# Substitutions in a minibinder against an MPN domain protein

The starting design is a 71-residue minibinder whose two helices rest against a largely helical patch of an MPN domain-containing protein from Sphingomonadaceae.

Target sequence: MIVAARDLAAVALRETLLGEPISLTGSAFRQYLASRLQGRREECVMVVFLTGEGLFIAEDIHVGTRQSTCELPLRRTVRRAFDLDARRLVLVHNHPSGDPTPSVEDVRSTRKFRQVMSALEFALDDHFIVARSGIFSMSDNGLI

Starting design: MTEKEKKKEELYKEAQEKKKKLYKEAKKAIRELRQGEGKISKEELFALLDILFDAIDVVLEFRREMKKALQ

From the binder's first helix, Tyr23 and Ile30 cover target Leu120, while Lys27 and Arg31 meet target Glu121. From the second, Leu45, Phe46 and Leu49 gather around target Phe82, Phe53 lies against target Leu74, Arg75 and Val78, and three aspartates pair with target Arg75 and Arg79.

However plausible, all structures and binding effects here are computed, not measured. Each mutant is built from and compared with the parent sequence, the best design so far.

## Leucine 60 to alanine

Q: Leu60, in the second helix, only grazes target Lys112. How would this substitution change engagement?

A: It strengthens predicted engagement and is carried forward. Ala60 makes no lasting contact, so the leucine's bulk was probably unhelpful beside a charged side chain.

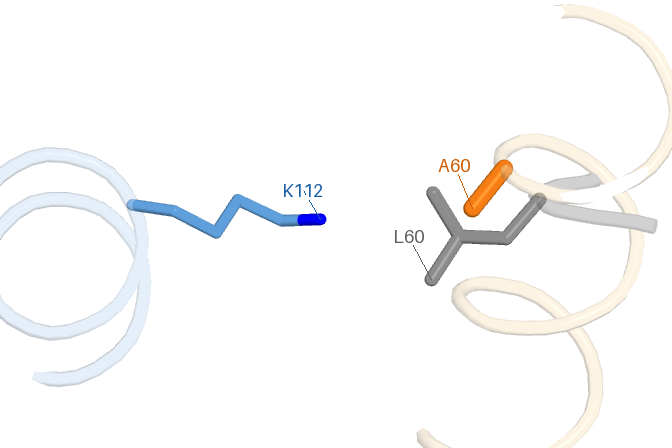
Leucine 60 to alanine near target Lys112, with old side chains gray, new ones orange and target residues blue. Throughout, dashed lines are the polar contacts of just the one model drawn; some don't hold up in repeat predictions, and the text doesn't count them.

## Arginine 31 to lysine, arginine 34 to tyrosine, aspartate 54 to glutamate

Q: Both first-helix arginines pair with target Glu121, Arg34 also lies against target Arg87, and Asp54 pairs with target Arg75. Does this mutant become less sticky?

A: Yes, far less in the prediction, so the parent stays. No reliable placement emerges. Disturbing three salt bridges at once may be responsible.

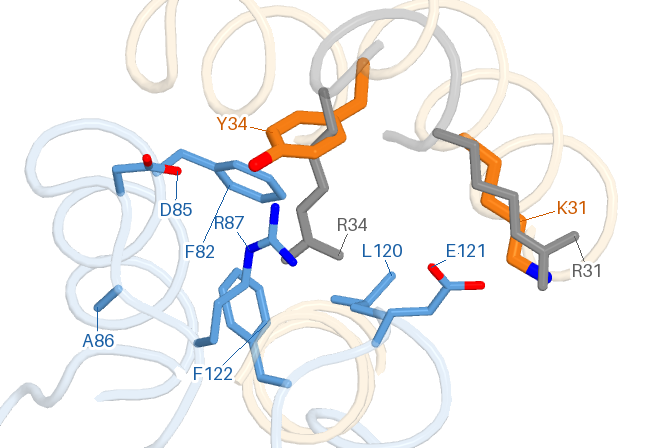
Arginine 34 to tyrosine and arginine 31 to lysine, overlaid on the earlier pose near target Arg87 and Glu121.

## Isoleucine 30 to leucine, leucine 45 to tyrosine

Q: Both residues touch target Phe82, and Ile30 also reaches target Leu120. What binding outcome should we expect?

A: Likely impaired relative to the parent, which stays. Both replacements still meet target Phe82, but Leu30 misses target Leu120. That gap or the larger tyrosine could explain the decline.

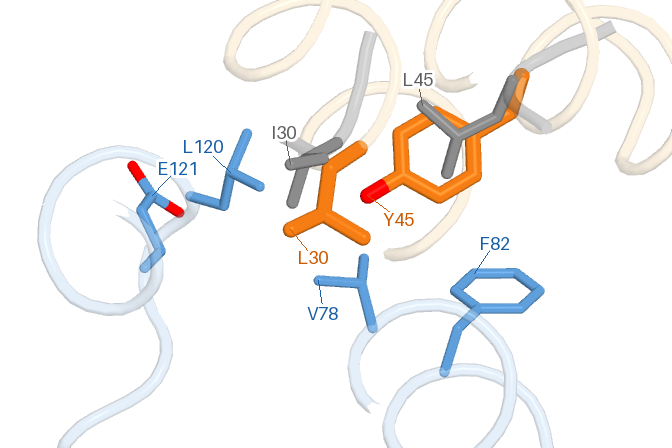
Isoleucine 30 to leucine and leucine 45 to tyrosine near target Phe82 and Leu120.

## Lysine 19 to glutamate, arginine 63 to phenylalanine

Q: These residues, one on each helix, make no persistent target contact. Is it true that replacing them would impair recognition?

A: Not true; predicted recognition improves, and both substitutions join the parent. Glu19 brushes target Lys112, while Phe63 finds no steady partner. Shedding positive charge may suit this basic surface, though neither substitution is tested alone.

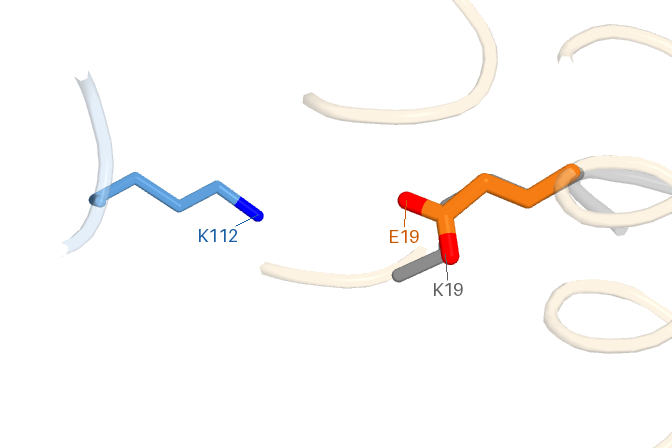
Lysine 19 to glutamate beside target Lys112.

## Tyrosine 12 to leucine, phenylalanine 46 to tryptophan, leucine 49 to phenylalanine

Q: Tyr12 has no regular target partner, Phe46 rests on target Arg79, Phe82 and Asp83, and Leu49 touches target Val78. Gain, loss or no change?

A: A large predicted loss, and the mutant is dropped. Its position becomes uncertain, perhaps because two enlarged neighbours crowd the hydrophobic centre.

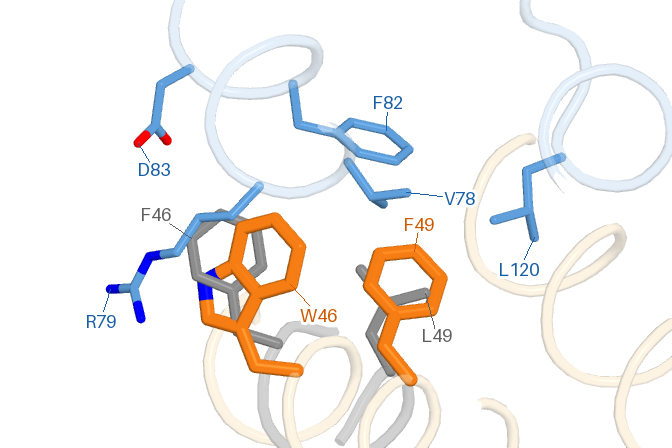
Phenylalanine 46 to tryptophan and leucine 49 to phenylalanine near target Val78, Arg79 and Phe82.

## Aspartate 50 to glutamate, phenylalanine 53 to alanine

Q: Asp50 pairs with target Arg79. Phe53 covers target Leu74, Arg75 and Val78, and its backbone hydrogen-bonds to that arginine. How would engagement change?

A: It weakens sharply in the model, so the parent stands. No dependable arrangement appears. Glutamate preserves the charge, making the missing ring the likelier cause.

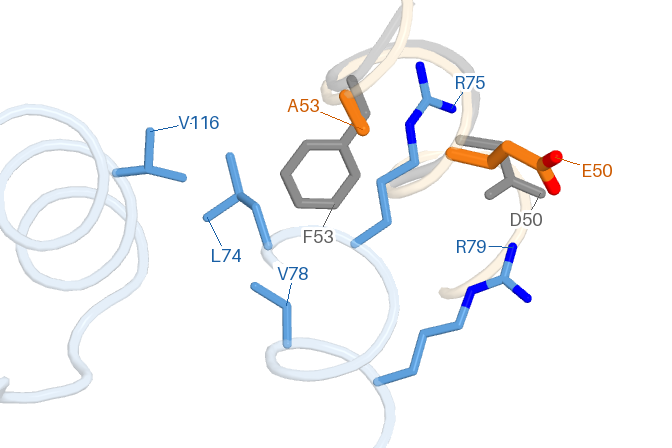
Phenylalanine 53 to alanine and aspartate 50 to glutamate, overlaid on the earlier pose near target Leu74, Arg75 and Arg79.

## Leucine 45 to tyrosine, phenylalanine 46 to glutamine, phenylalanine 53 to glutamine

Q: Leu45 and Phe46 lean on target Phe82, and Phe53 on target Leu74 and Val78. Does the binder become less sticky?

A: Yes, it is predicted to be much less sticky, and the mutant is discarded. The model cannot place it convincingly. Polar amides are probably poor replacements for rings against nonpolar surfaces.

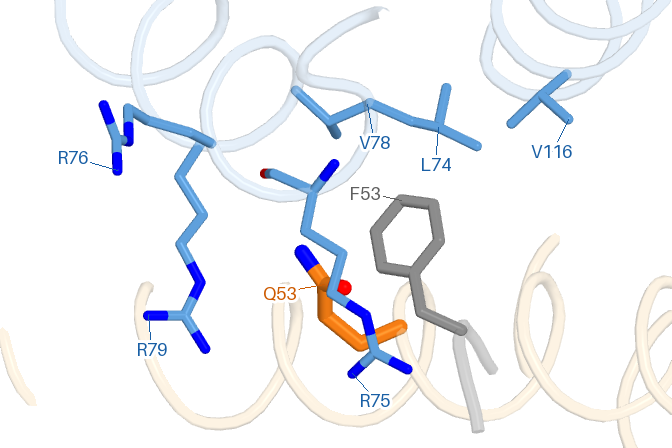
Phenylalanine 53 to glutamine, overlaid on the earlier pose near target Leu74, Arg75 and Val78.

## Lysine 27 to arginine, arginine 34 to serine, phenylalanine 53 to methionine

Q: Lys27 touches target Glu121, Arg34 hydrogen-bonds to that glutamate's backbone, and Phe53 sits on target Leu74, Arg75 and Val78. What is the expected binding outcome?

A: Likely severely impaired, so the parent stays. The docking is unresolved. Flexible methionine may not replace a flat ring, and serine lacks arginine's reach, but the effects cannot be separated.

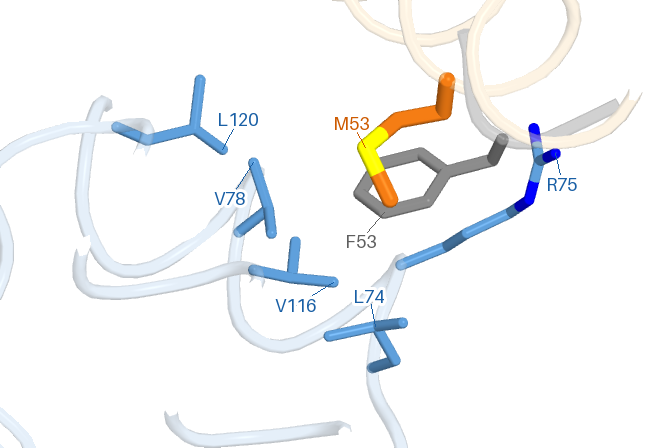
Phenylalanine 53 to methionine near target Leu74, Arg75 and Val78.

## Alanine 26 to phenylalanine, leucine 52 to phenylalanine, aspartate 57 to isoleucine

Q: Ala26 skims target Leu120, Leu52 presses against it, and Asp57 pairs with target Arg75. Is it true that this mutant would impair recognition?

A: True, predicted recognition falls steeply, and nothing is kept. No trustworthy complex results. Two added rings may crowd target Leu120, and isoleucine cannot form a salt bridge.

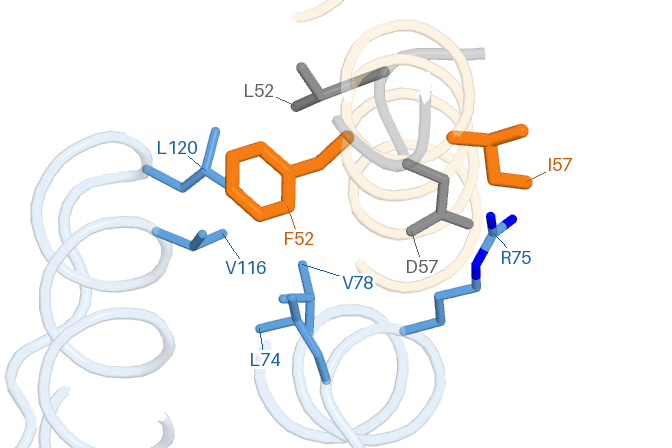
Leucine 52 to phenylalanine and aspartate 57 to isoleucine, overlaid on the earlier pose near target Arg75 and Leu120.

## Phenylalanine 53 to alanine

Q: Here only Phe53, the second-helix partner of target Leu74, Arg75 and Val78, changes. Gain, loss or no change?

A: A large computed loss, so the parent remains. This substitution alone leaves the binding position in doubt, suggesting that the ring is an anchor that a methyl group cannot replace.

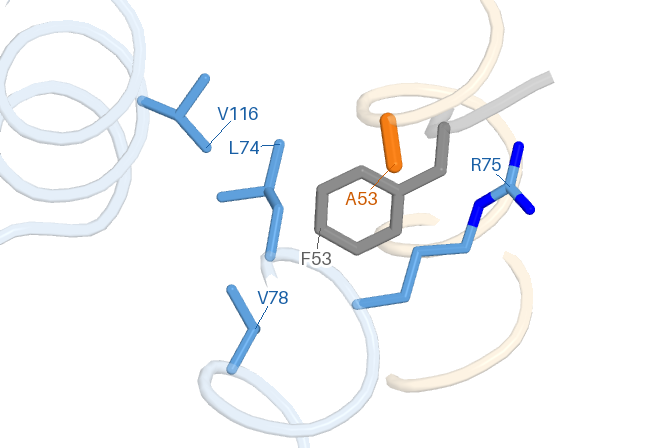
Phenylalanine 53 to alanine near target Leu74, Arg75 and Val78.

## Isoleucine 30 to threonine, aspartate 50 to glutamate

Q: Ile30 touches target Phe82 and Leu120, and Asp50 pairs with target Arg79. How would engagement change?

A: Predicted engagement weakens, and the parent stays. Thr30 keeps both partners, while Glu50 switches to target Arg75. Glu19 gains a salt bridge to target Lys112, but Phe46 loses target Asp83 and Leu49 loses target Val78, so looser second-helix packing may be the cost.

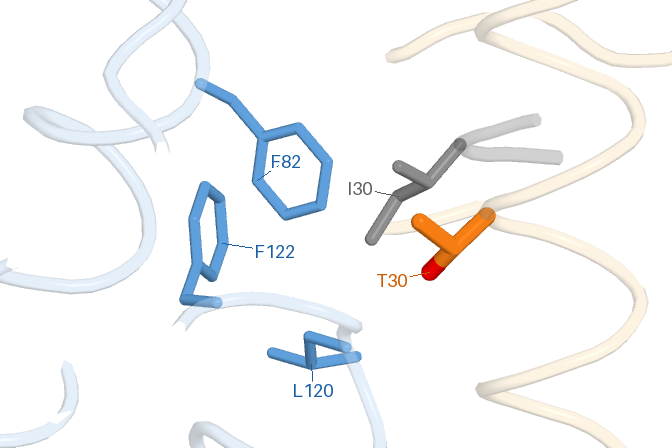
Isoleucine 30 to threonine near target Phe82 and Leu120.

## Isoleucine 30 to threonine, phenylalanine 53 to alanine

Q: Ile30 meets target Phe82 and Leu120, and Phe53 meets target Leu74, Arg75 and Val78. Is this mutant less sticky?

A: Yes, much less by prediction, and it is set aside. Thr30 holds its contacts, but Ala53 only skims target Leu74, Lys112 and Val116. The binder shifts and Phe46 leaves target Phe82, consistent with a missing anchor.

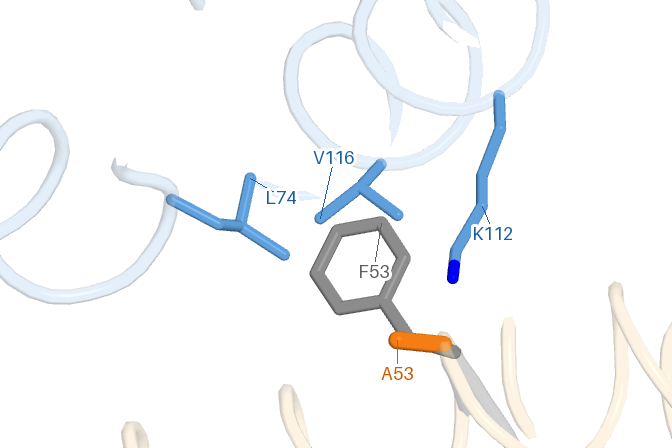
Phenylalanine 53 to alanine near target Leu74, Lys112 and Val116, with the old binder overlaid on the new pose.

## Lysine 18 to asparagine, aspartate 50 to glutamate

Q: Lys18, in the first helix, has no lasting target contact, and Asp50 pairs with target Arg79. What binding outcome should we expect?

A: Likely greatly impaired, leaving the parent in place. Asn18 stays clear of the target, Glu50 again turns to target Arg75, and Leu49 gains target Leu120. These contacts do not explain so large a drop.

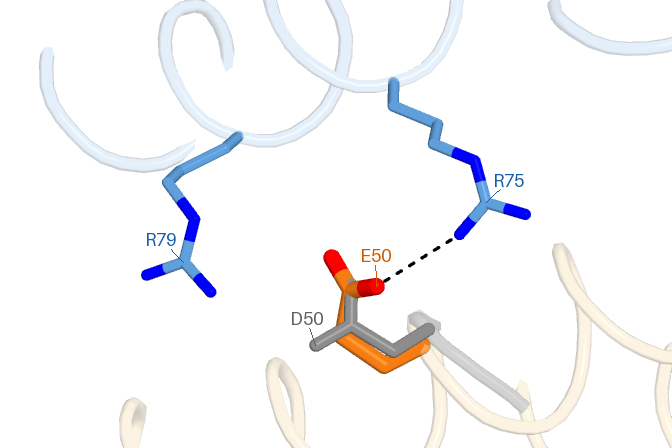
Aspartate 50 to glutamate near target Arg75 and Arg79.

## Tyrosine 23 to methionine, isoleucine 30 to threonine, aspartate 50 to glutamate

Q: Tyr23 rests on target Val116 and Ala119, Ile30 on target Phe82 and Leu120, and Asp50 pairs with target Arg79. Is it true that recognition would suffer?

A: Not true; predicted recognition improves, and all three substitutions enter the parent. Met23 lies along target Gln115, Val116 and Ala119, Thr30 meets target Leu120 and Glu121, and Glu50 pairs with target Arg75. Glu19 bridges to target Lys112, while Lys27 and Arg31 leave target Glu121.

The other two substitutions lost ground as a pair, so methionine makes the difference in this background. Its flexible chain may fit the target helix better than tyrosine's ring.

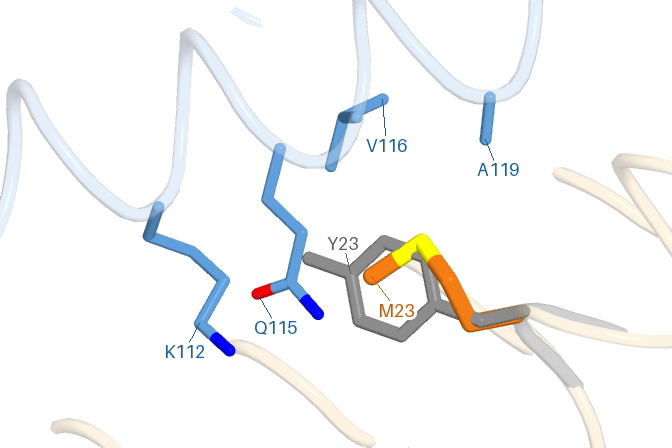
Tyrosine 23 to methionine near target Gln115, Val116 and Ala119, with the old binder overlaid on the new pose.

## Methionine 23 to threonine, phenylalanine 46 to methionine, aspartate 57 to isoleucine

Q: Met23 spans target Gln115, Val116 and Ala119, Phe46 covers target Val78, Arg79 and Phe82, and Asp57 pairs with target Arg75. Gain, loss or no change?

A: A heavy predicted loss, so the parent holds. Thr23 only grazes target Ala119, Met46 misses target Val78, and Ile57 forfeits the salt bridge. Arg64 also loses its bridge to target Glu105. Thinner packing and lost charge pairs probably both contribute.

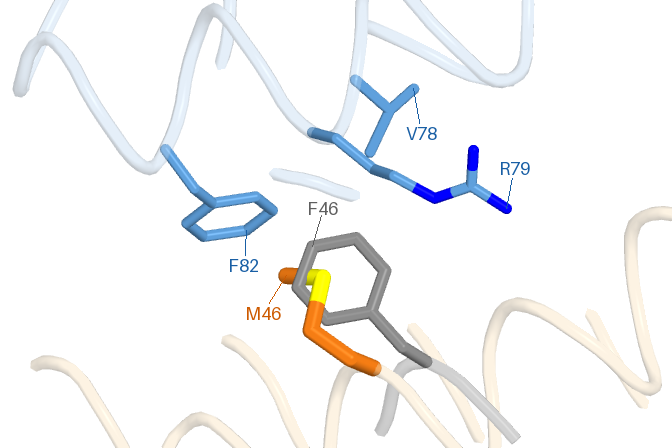
Phenylalanine 46 to methionine near target Val78, Arg79 and Phe82.

## Leucine 49 to phenylalanine

Q: Leu49, in the second helix, now rests on target Leu120. How would this substitution change engagement?

A: It greatly weakens modelled engagement and is not kept. Phe49 reaches target Val78, Phe82 and Leu120, but Phe46 loses target Val78 and Thr30 loses target Glu121. The ring probably displaces its neighbours, so touching more residues need not mean fitting better.

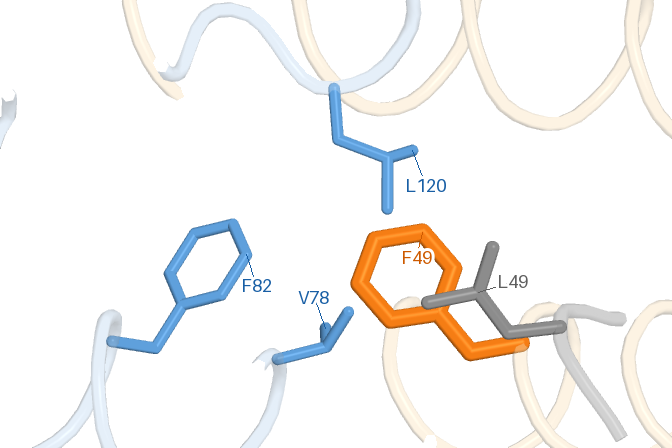
Leucine 49 to phenylalanine among target Val78, Phe82 and Leu120.

## What the predictions favor

The best design carries Glu19, Met23, Thr30, Glu50, Ala60 and Phe63. Its predicted binding is far better than the starting design's, and its interface is modelled with confidence.

Final design: MTEKEKKKEELYKEAQEKEKKLMKEAKKATRELRQGEGKISKEELFALLEILFDAIDVVAEFFREMKKALQ

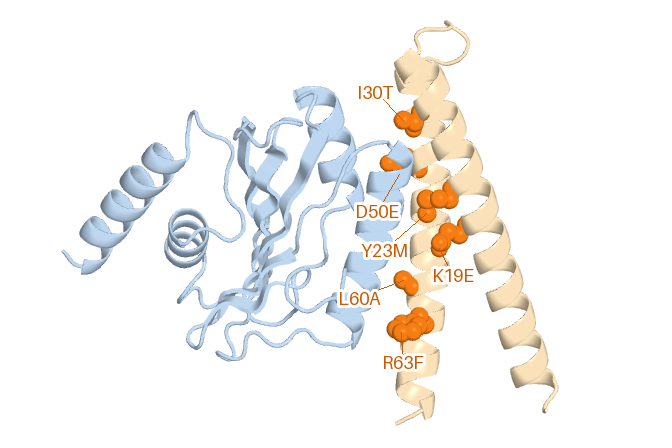
The final complex, with the target pale blue, the binder pale orange and side chains that differ from the start as orange spheres.

The predictions favor a closely fitted hydrophobic centre: Phe53 on target Leu74, Arg75 and Val78, Phe46 and Leu45 on target Phe82, and Leu49 on target Leu120. Flexible Met23 suits the target helix around Val116, at least alongside Thr30 and Glu50, and position 60 does well small.

Around that centre, they favor complementary charges. Glu50, Asp54 and Asp57 converge on target Arg75, Glu19 pairs with target Lys112, Arg34 with target Glu121, and Arg64 with target Glu105. Phe63 ends up against target Arg108.

Above all, the predictions disfavor removing the ring at position 53 or adding one at position 49. Replacing Arg34, Phe46 or Asp57 also looks risky, although those positions are changed only in combination with others.